Interviewer: The target is a putative RNase H-like HicB family nuclease from Pseudomonadota.

Target sequence: MRYPIAIELGDEEHCYGVVVPDLPGCFSSGDSIDDAITNAHEAVMLHLESYLDQGLAFPKPLPIDEHRKNPEFDGWVWAMVSVDLSQLDDNVERVNITVPKRVLRVIDEGAKRAGENRSSFLAKAGLDAARVALEAAIK

Starting minibinder sequence: SLNKMERKLRKLVKIMRRVKKEKPPKKYILEQMEWFEEQMALLNDEDYQKILKIYNKEMKEVMKGL

Co-folded model of the target and the binder:
């Protein structure tokens, strides 16, 4: 999933300002366009971590072409920030689950074919299913 | 948790301290502060009071640089 970012160009005396239109209250800045993009990733991940902690659906990113219609962003430069959810979980949490033996065997075979361990396979599959469900609830 | 909120606060301060000459526009900076205050309000009363003291100190220093 990727979020568009709007970059207000800076100069020798002003930083480059960053706003993430789809994440209310999410801003960042940098000393160049590249620096602004890198720093914006940190700000986006901070906001998404809080959505995840509250069990809230991530806001649906709109296309840049929709955001460009807002005249506030006239003259701003656009980029995309890719979401890497593995970085949201700096601290691994140990959980206990009960899974029927037959189902677990199928899960383990699927994980083996994907070249993953059980935990990684389950986390990816669960996150994908949760994202679909949460996106269906966003209106 | 208080520990998680302290880590998030350090990230917020890092983001805020990069600002030079009010870019992006100040309204977005204020919106991020409001957003974080809403996150702190989710804590129990004891943890909220602990993080609020740290938050107020850090935001006071950050706002001097803006």
């Amino acid at each position: 999933m990727r979020y568009p970012i709007a970059i207000e160009l800076g100069d020798e005396e002003h930083c480059y300002g960053v706003v993430v239109p789809d994440l209310p209250g999410c801003f960042s800045s940098g000393d160049s366009i590249d620096d602004a993009i890198t720093n914006a990733h940190e700000a986006v991940m901070l906001h998404l971590e809080s959505y995840l902690d509250q069990g809230l659906a991530f806001p649906k990113p709109l296309p840049i072409d929709e955001h460009r219609k807002n005249p506030e962003f006239d003259g701003w430069v656009w980029a995309m920030v890719s979401v890497d959810l593995s970085q949201l979980d700096d601290n691994v949490e140990r959980v206990n689950i009960t899974v029927p033996k037959r189902v677990l065997r199928v899960i383990d075979e699927g994980a083996k074919r994907a070249g993953e361990n059980r935990s990684s396979f389950l986390a990816k599959a669960g996150l994908d299913a949760a994202r679909v469900a949460l996106e269906a609830a966003i209106k | 948790s208080l520990n998680k909120m302290e880590r998030k606060l350090r990230k917020l301060v890092k983001i805020m301290r990069r600002v030079k000459k009010e870019k992006p526009p100040k309204k977005y900076i204020l919106e991020q502060m409001e957003w974080f205050e809403e996150q702190m309000a989710l804590l129990n009363d004891e943890d909220y009071q602990k993080i609020l003291k740290i938050y107020n100190k850090e935001m006071k220093e950050v706002m001097k640089g803006l």

Designer: All structures and binding changes here come from computer predictions, not measurements.

Interviewer: The first mutant has aspartate in place of the binder's Gln32, which rests on the target's Gly25 and Phe27 and hydrogen-bonds to their backbone. Should it go into affinity maturation?

Designer: No, predicted binding falls sharply, and no reliable bound arrangement emerges. A negative charge probably sits poorly beside an aromatic ring and backbone carbonyls.

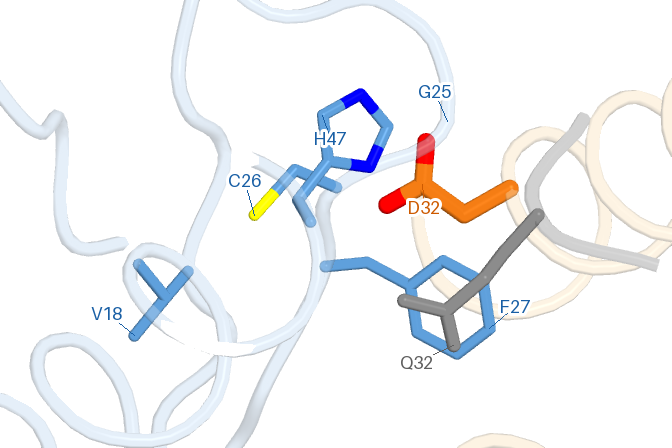
Aspartate in place of Gln32 near the target's Gly25 and Phe27, with the old side chain gray, the new one orange and target residues blue. Here and below, any dashes link polar atoms that lie close in one sampled model; only those that persist from model to model count as bonds in the text.

Interviewer: Take threonine in place of the binder's Leu12, which grazes the target's Leu46, plus arginine in place of Lys21, which lies against the target's His14. True or false: they weaken binding.

Designer: True, the predicted loss is large. Neither new residue keeps a stable contact, the binder shifts, and its Lys8 loses a salt bridge to the target's Asp53. I can't separate the mutations' effects.

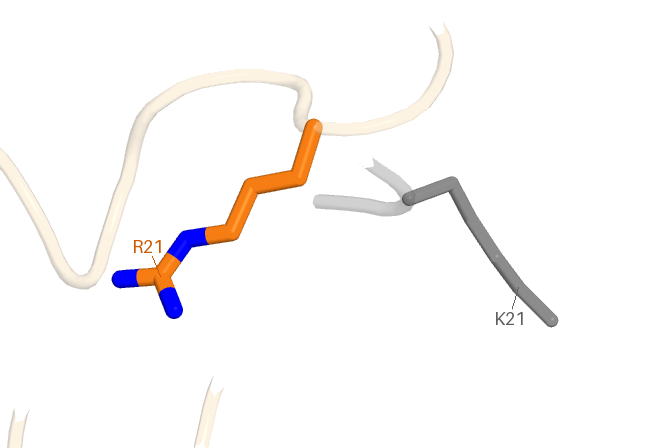
Arginine in place of Lys21, with the old binder overlaid on the new pose.

Interviewer: The binder's loop residue Pro24 sits on the target's Gly17, Val19 and Phe27. Which way, if any, would aspartate there move binding?

Designer: Steeply downward in the model, which can't place the binder with confidence. Putting a charge against that nonpolar strand surface is probably costly.

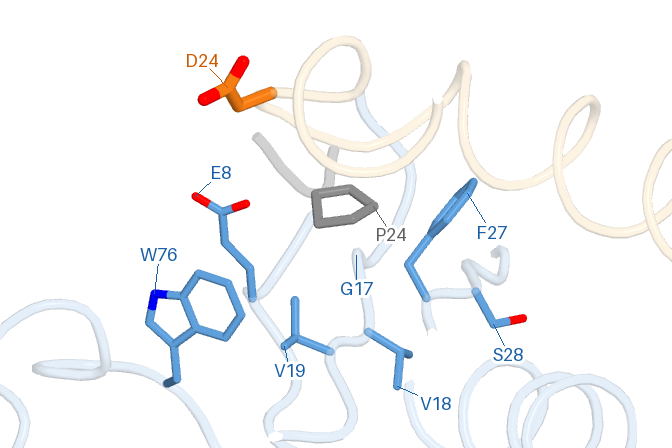
Aspartate in place of Pro24, overlaid on the earlier pose near the target's Gly17, Val19 and Phe27.

Interviewer: Ile15, in the binder's first helix, nestles against the target's Phe27, Ser28 and Ala43. Is binding worse or better with phenylalanine there?

Designer: Much worse, by prediction, with no convincing complex. The ring may be too bulky for this spot between the target's strand and helix.

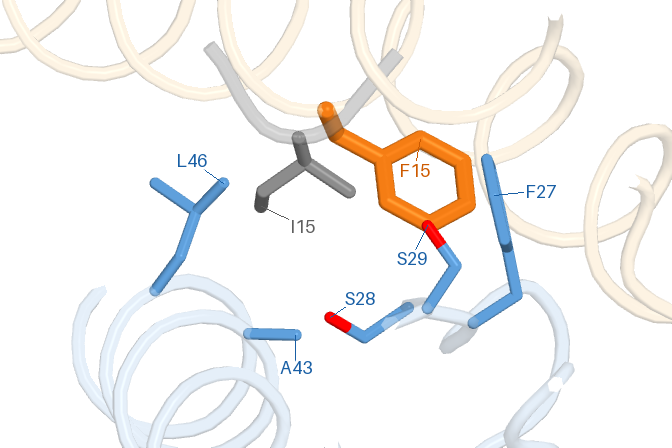
Phenylalanine in place of Ile15, overlaid on the earlier pose near the target's Phe27, Ser28 and Ala43.

Interviewer: Trp35, in the binder's second helix, covers the target's Leu46, His47 and Ser50. Is phenylalanine there an upgrade?

Designer: No, it's a predicted sideways move, so tryptophan stays. The smaller ring keeps His47 and Ser50 and trades Leu46 for the target's Tyr51, apparently an even exchange.

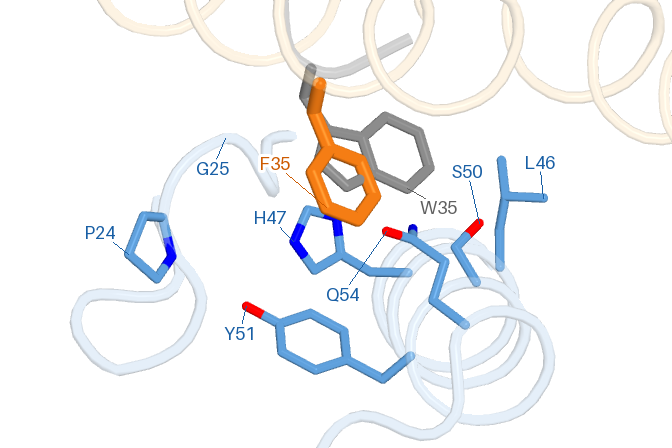
Phenylalanine in place of Trp35 beside the target's Leu46, His47, Ser50 and Tyr51.

Interviewer: The binder's Lys8 lies along the target's Leu46 and Glu49, hydrogen-bonds to Ser50 and forms a salt bridge with Asp53. Should tryptophan there go into affinity maturation?

Designer: No, it's expected to undermine binding badly, and the docking becomes uncertain. A bulky neutral ring probably can't replace a slender chain whose positive tip reaches an acidic patch.

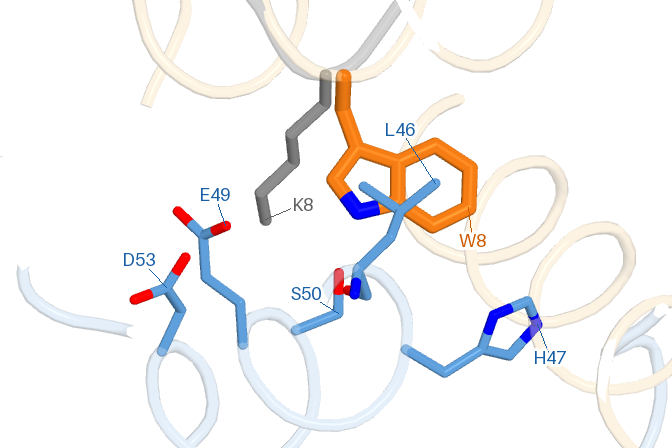
Tryptophan in place of Lys8, overlaid on the earlier pose near the target's Leu46, Glu49, Ser50 and Asp53.

Interviewer: Now threonine in place of the binder's Gln32, on the target's Gly25 and Phe27, with methionine in place of Trp35, on the target's Leu46, His47 and Ser50. True or false: this mutant binds more weakly.

Designer: False, predicted binding barely shifts, and neither mutation is kept. Thr32 still touches Gly25 and Phe27 and bonds to the Gly25 backbone, while Met35 meets the target's Pro24 and His47. Uncharged replacements seem tolerated, at least together.

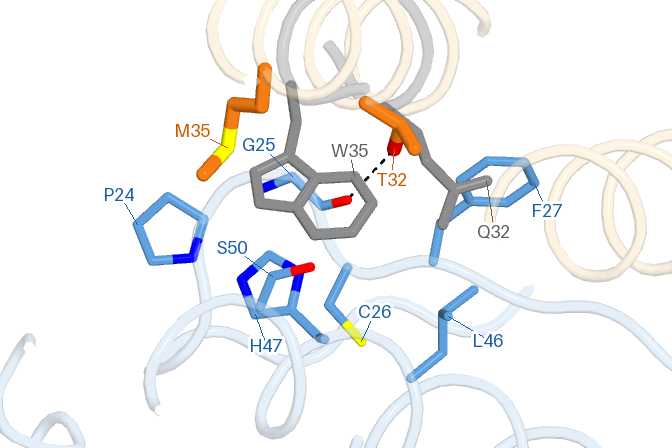
Threonine in place of Gln32 and methionine in place of Trp35, near the target's Pro24, Gly25, Phe27 and His47.

Interviewer: Back to the binder's Lys8, which spans the target's Leu46, Glu49, Ser50 and Asp53. In what direction would histidine move binding?

Designer: Downward, the model says. Histidine retains Leu46 and Ser50 but loses Glu49 and the Asp53 salt bridge. As with tryptophan, the missing reach and positive charge likely matter.

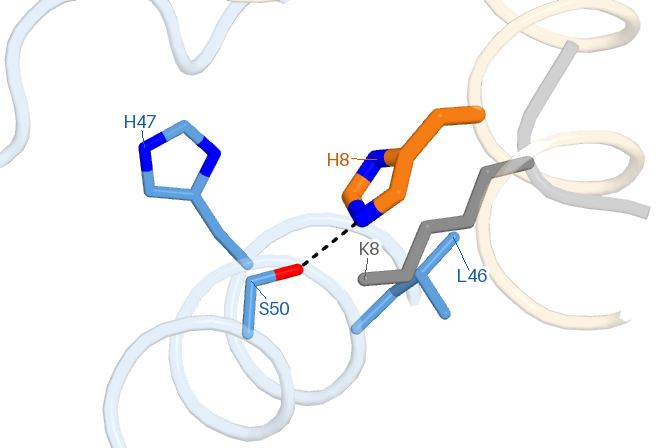
Histidine in place of Lys8 near the target's Leu46, His47 and Ser50, with the old binder overlaid on the new pose.

Interviewer: Pro25 begins the binder's second helix and touches the target's Trp76. Is binding worse or better with isoleucine there?

Designer: Neither, in the prediction, so proline remains. Isoleucine adds the target's Glu8, Gly17 and Phe27, but the binder moves and its Lys8 loses contact with the target's Leu46, Glu49 and Asp53. Gains and losses may cancel.

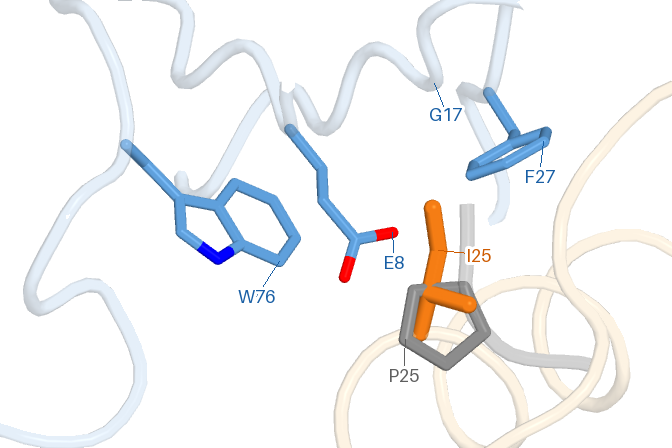
Isoleucine in place of Pro25 beside the target's Glu8, Gly17, Phe27 and Trp76.

Interviewer: The binder's loop residue Glu22 has no lasting contact with the target. Is arginine there an upgrade?

Designer: Yes, it's a predicted upgrade, and this becomes the working design. The binder repositions, and Arg22 lies against the target's Glu13, His14 and Cys15, bonds to the backbone of Asp11 and Asp31, and forms a salt bridge with Asp31. A positive charge plausibly suits these acidic loops better than a negative one.

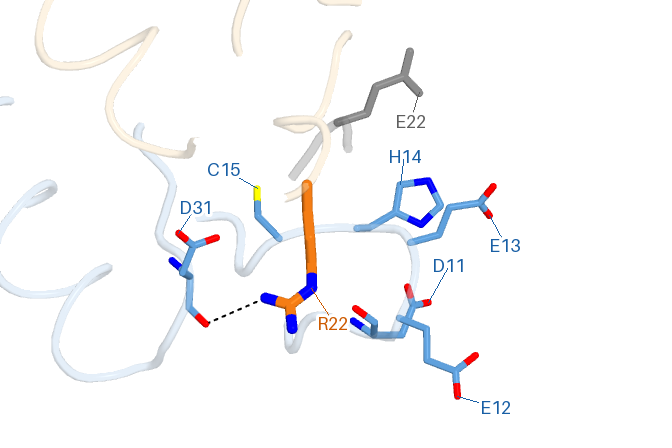
Arginine in place of Glu22 near the target's Asp11, Glu13, His14, Cys15 and Asp31, with the old binder overlaid on the new pose.

Interviewer: In that design, the binder's Glu31 and Gln32 both touch the target's Phe27, and Gln32 bonds to its backbone. Should glutamine in place of Glu31 and methionine in place of Gln32 go into affinity maturation?

Designer: Yes, together they boost predicted binding, and both join the working design. Each still touches Phe27, though the hydrogen bond is gone. Less charge and more nonpolar surface may suit the ring, consistent with aspartate's poor showing at 32, but neither mutation can claim the credit alone.

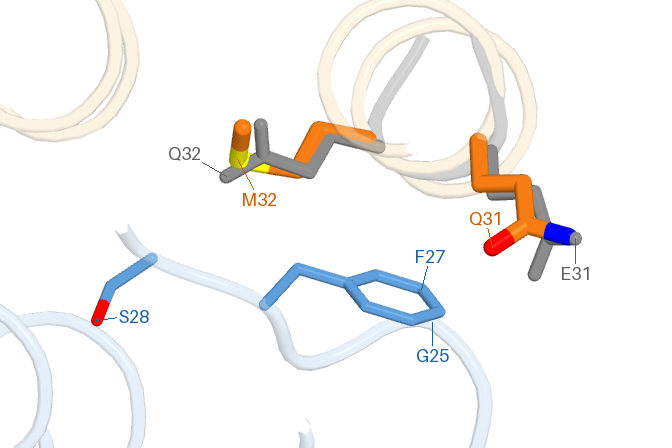
Glutamine in place of Glu31 and methionine in place of Gln32, near the target's Gly25, Phe27 and Ser28.

Interviewer: Asn3, in the binder's first helix, makes no regular target contact. True or false: glutamine there weakens binding.

Designer: False, computed binding hardly changes, and asparagine stays. Glutamine doesn't engage the target either, so this conservative swap probably has little to affect.

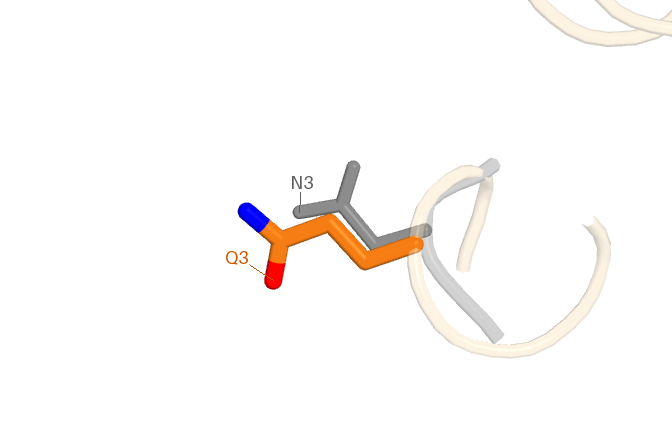
Glutamine in place of the binder's Asn3.

Interviewer: Ile54, in the binder's third helix, also has no persistent target contact. Which way would glutamate there move binding?

Designer: Far downward, according to the model. Glutamate doesn't engage the target, yet the binder shifts, and its Lys8 and Lys11 lose the target's Glu49. Direct contacts don't explain this; perhaps the charge disturbs the packing between the binder's own helices.

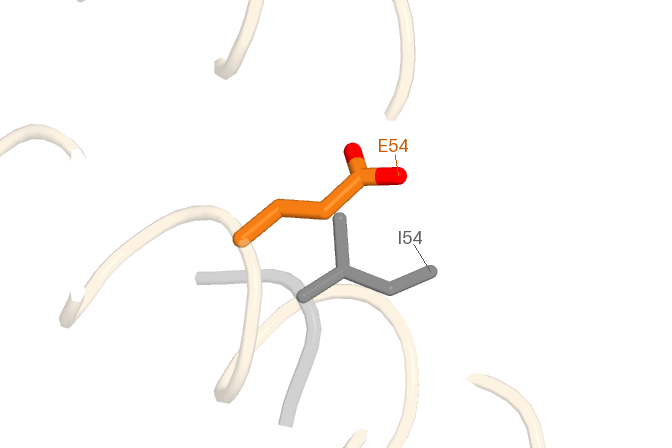
Glutamate in place of Ile54, with the old binder overlaid on the new pose.

Interviewer: The binder's Arg22 now lies along the target's Glu12 through Cys15 and bonds to the backbone of Asp11 and Asp31. Is binding worse or better with methionine there?

Designer: Worse, as modelled. The binder shifts, and methionine touches the target's Cys15 and Phe27 without those hydrogen bonds. Length alone seems no substitute for arginine's charged, hydrogen-bonding tip.

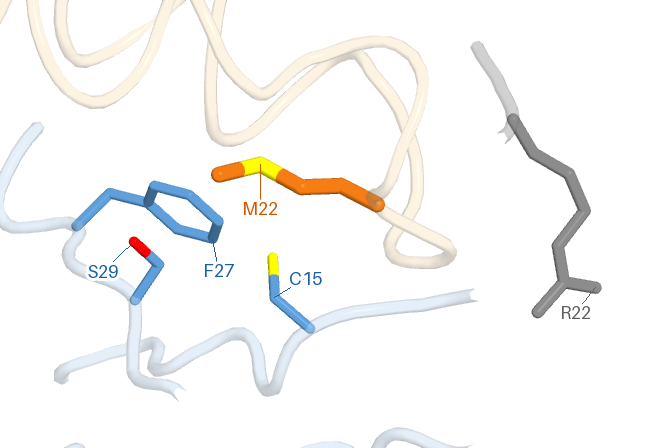
Methionine in place of Arg22 near the target's Cys15, Phe27 and Ser29, with the old binder overlaid on the new pose.

Interviewer: In the working design, the binder's Pro24 only brushes the target's Cys15 and Ser29. Is asparagine there an upgrade?

Designer: Yes, predicted binding improves, and the working design takes it on. Asn24 has no stable target contact, but the binder resettles: its Arg18 gains a backbone hydrogen bond to the target's Ser29 and a salt bridge with Glu42, and its Val19 meets the target's Ser28. Removing proline may free the loop. Unlike aspartate, asparagine adds no charge, though it also enters a design where this position sits differently.

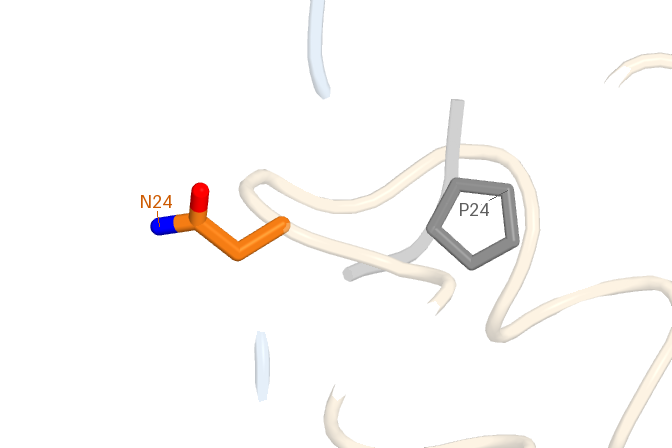
Asparagine in place of Pro24, with the old binder overlaid on the new pose.

Interviewer: In this pose, the binder's Arg22 forms a salt bridge with the target's Glu8, rests on Gly17 and bonds to the backbone of Val18 and Ser28. Should leucine there go into affinity maturation?

Designer: No, it's predicted to weaken binding. Leucine touches the target's Cys15, Gly17 and Ser29 but makes no polar bonds, and the binder's Lys23 loses the target's Glu8, Leu9 and Gly10. As with methionine, nonpolar contact seems a poor trade here.

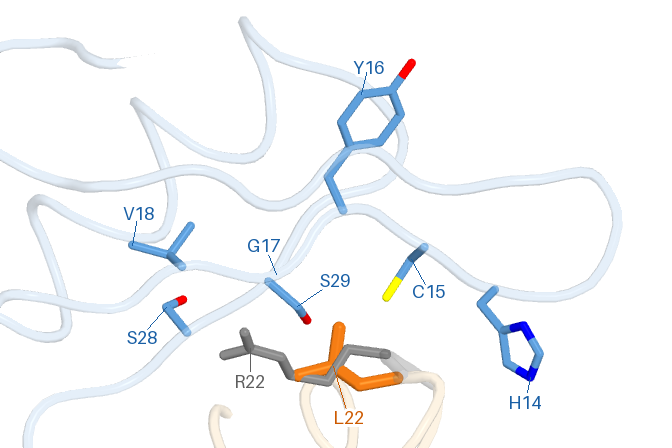
Leucine in place of Arg22 near the target's Cys15, Gly17, Val18, Ser28 and Ser29.

Interviewer: Consider asparagine in place of the binder's Lys4, which forms a salt bridge with the target's Asp53, plus phenylalanine in place of Tyr28, which rests on the target's Val19 and Phe27. True or false: binding weakens.

Designer: False, predicted binding is about level, and neither mutation is adopted. Asn4 hydrogen-bonds to Asp53, while Phe28 keeps Phe27 but loses Val19. The pair seems to preserve enough of the original contact.

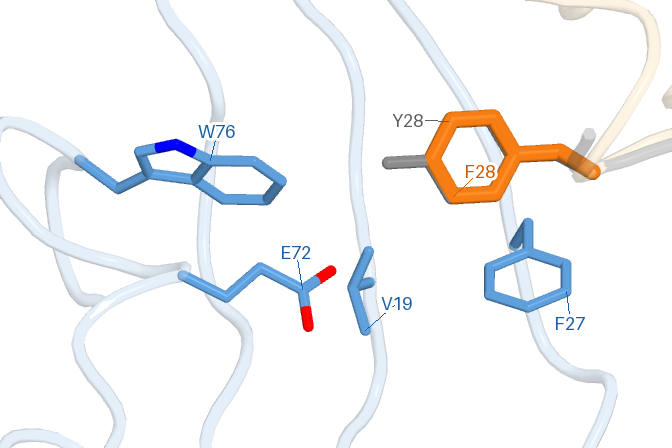
Phenylalanine in place of Tyr28 near the target's Val19, Phe27, Glu72 and Trp76.

Interviewer: Which design comes out best overall?

Designer: The one with arginine in place of Glu22, asparagine in place of Pro24, glutamine in place of Glu31 and methionine in place of Gln32. Its interface is confidently modelled, and its predicted binding is far better than the starting design's.

Its sequence: SLNKMERKLRKLVKIMRRVKKRKNPKKYILQMMEWFEEQMALLNDEDYQKILKIYNKEMKEVMKGL

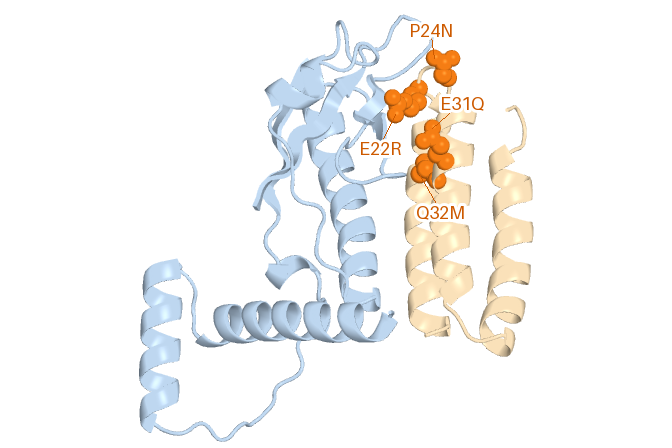
The final complex, with the target pale blue, the binder pale orange and side chains that differ from the start as orange spheres.

Interviewer: What does this target want from a binder?

Designer: The predictions favor long, positive side chains facing its acidic patches. The binder's Lys8 reaches the target's Ser50 and Asp53, and its Arg22 reaches the target's Glu8 and nearby backbone; every replacement for either lowers predicted binding. The binder's Arg7, Arg18 and Lys23 add salt bridges to the target's Glu49, Glu42 and Asp11, respectively.

Between those patches, they favor uncharged side chains of suitable size: the binder's Ile15 against the target's Ser28 and Ala43, its Leu12 on Leu46, and its Tyr28, Gln31 and Met32 around Phe27. Binder position 35, over the target's His47, accepts phenylalanine as well as tryptophan, and neutral asparagine suits loop position 24 in the later design.

They argue against aspartate at binder positions 24 and 32, large rings at 8 and 15, nonpolar side chains at 22, and glutamate at 54, even though that position has no steady contact with the target.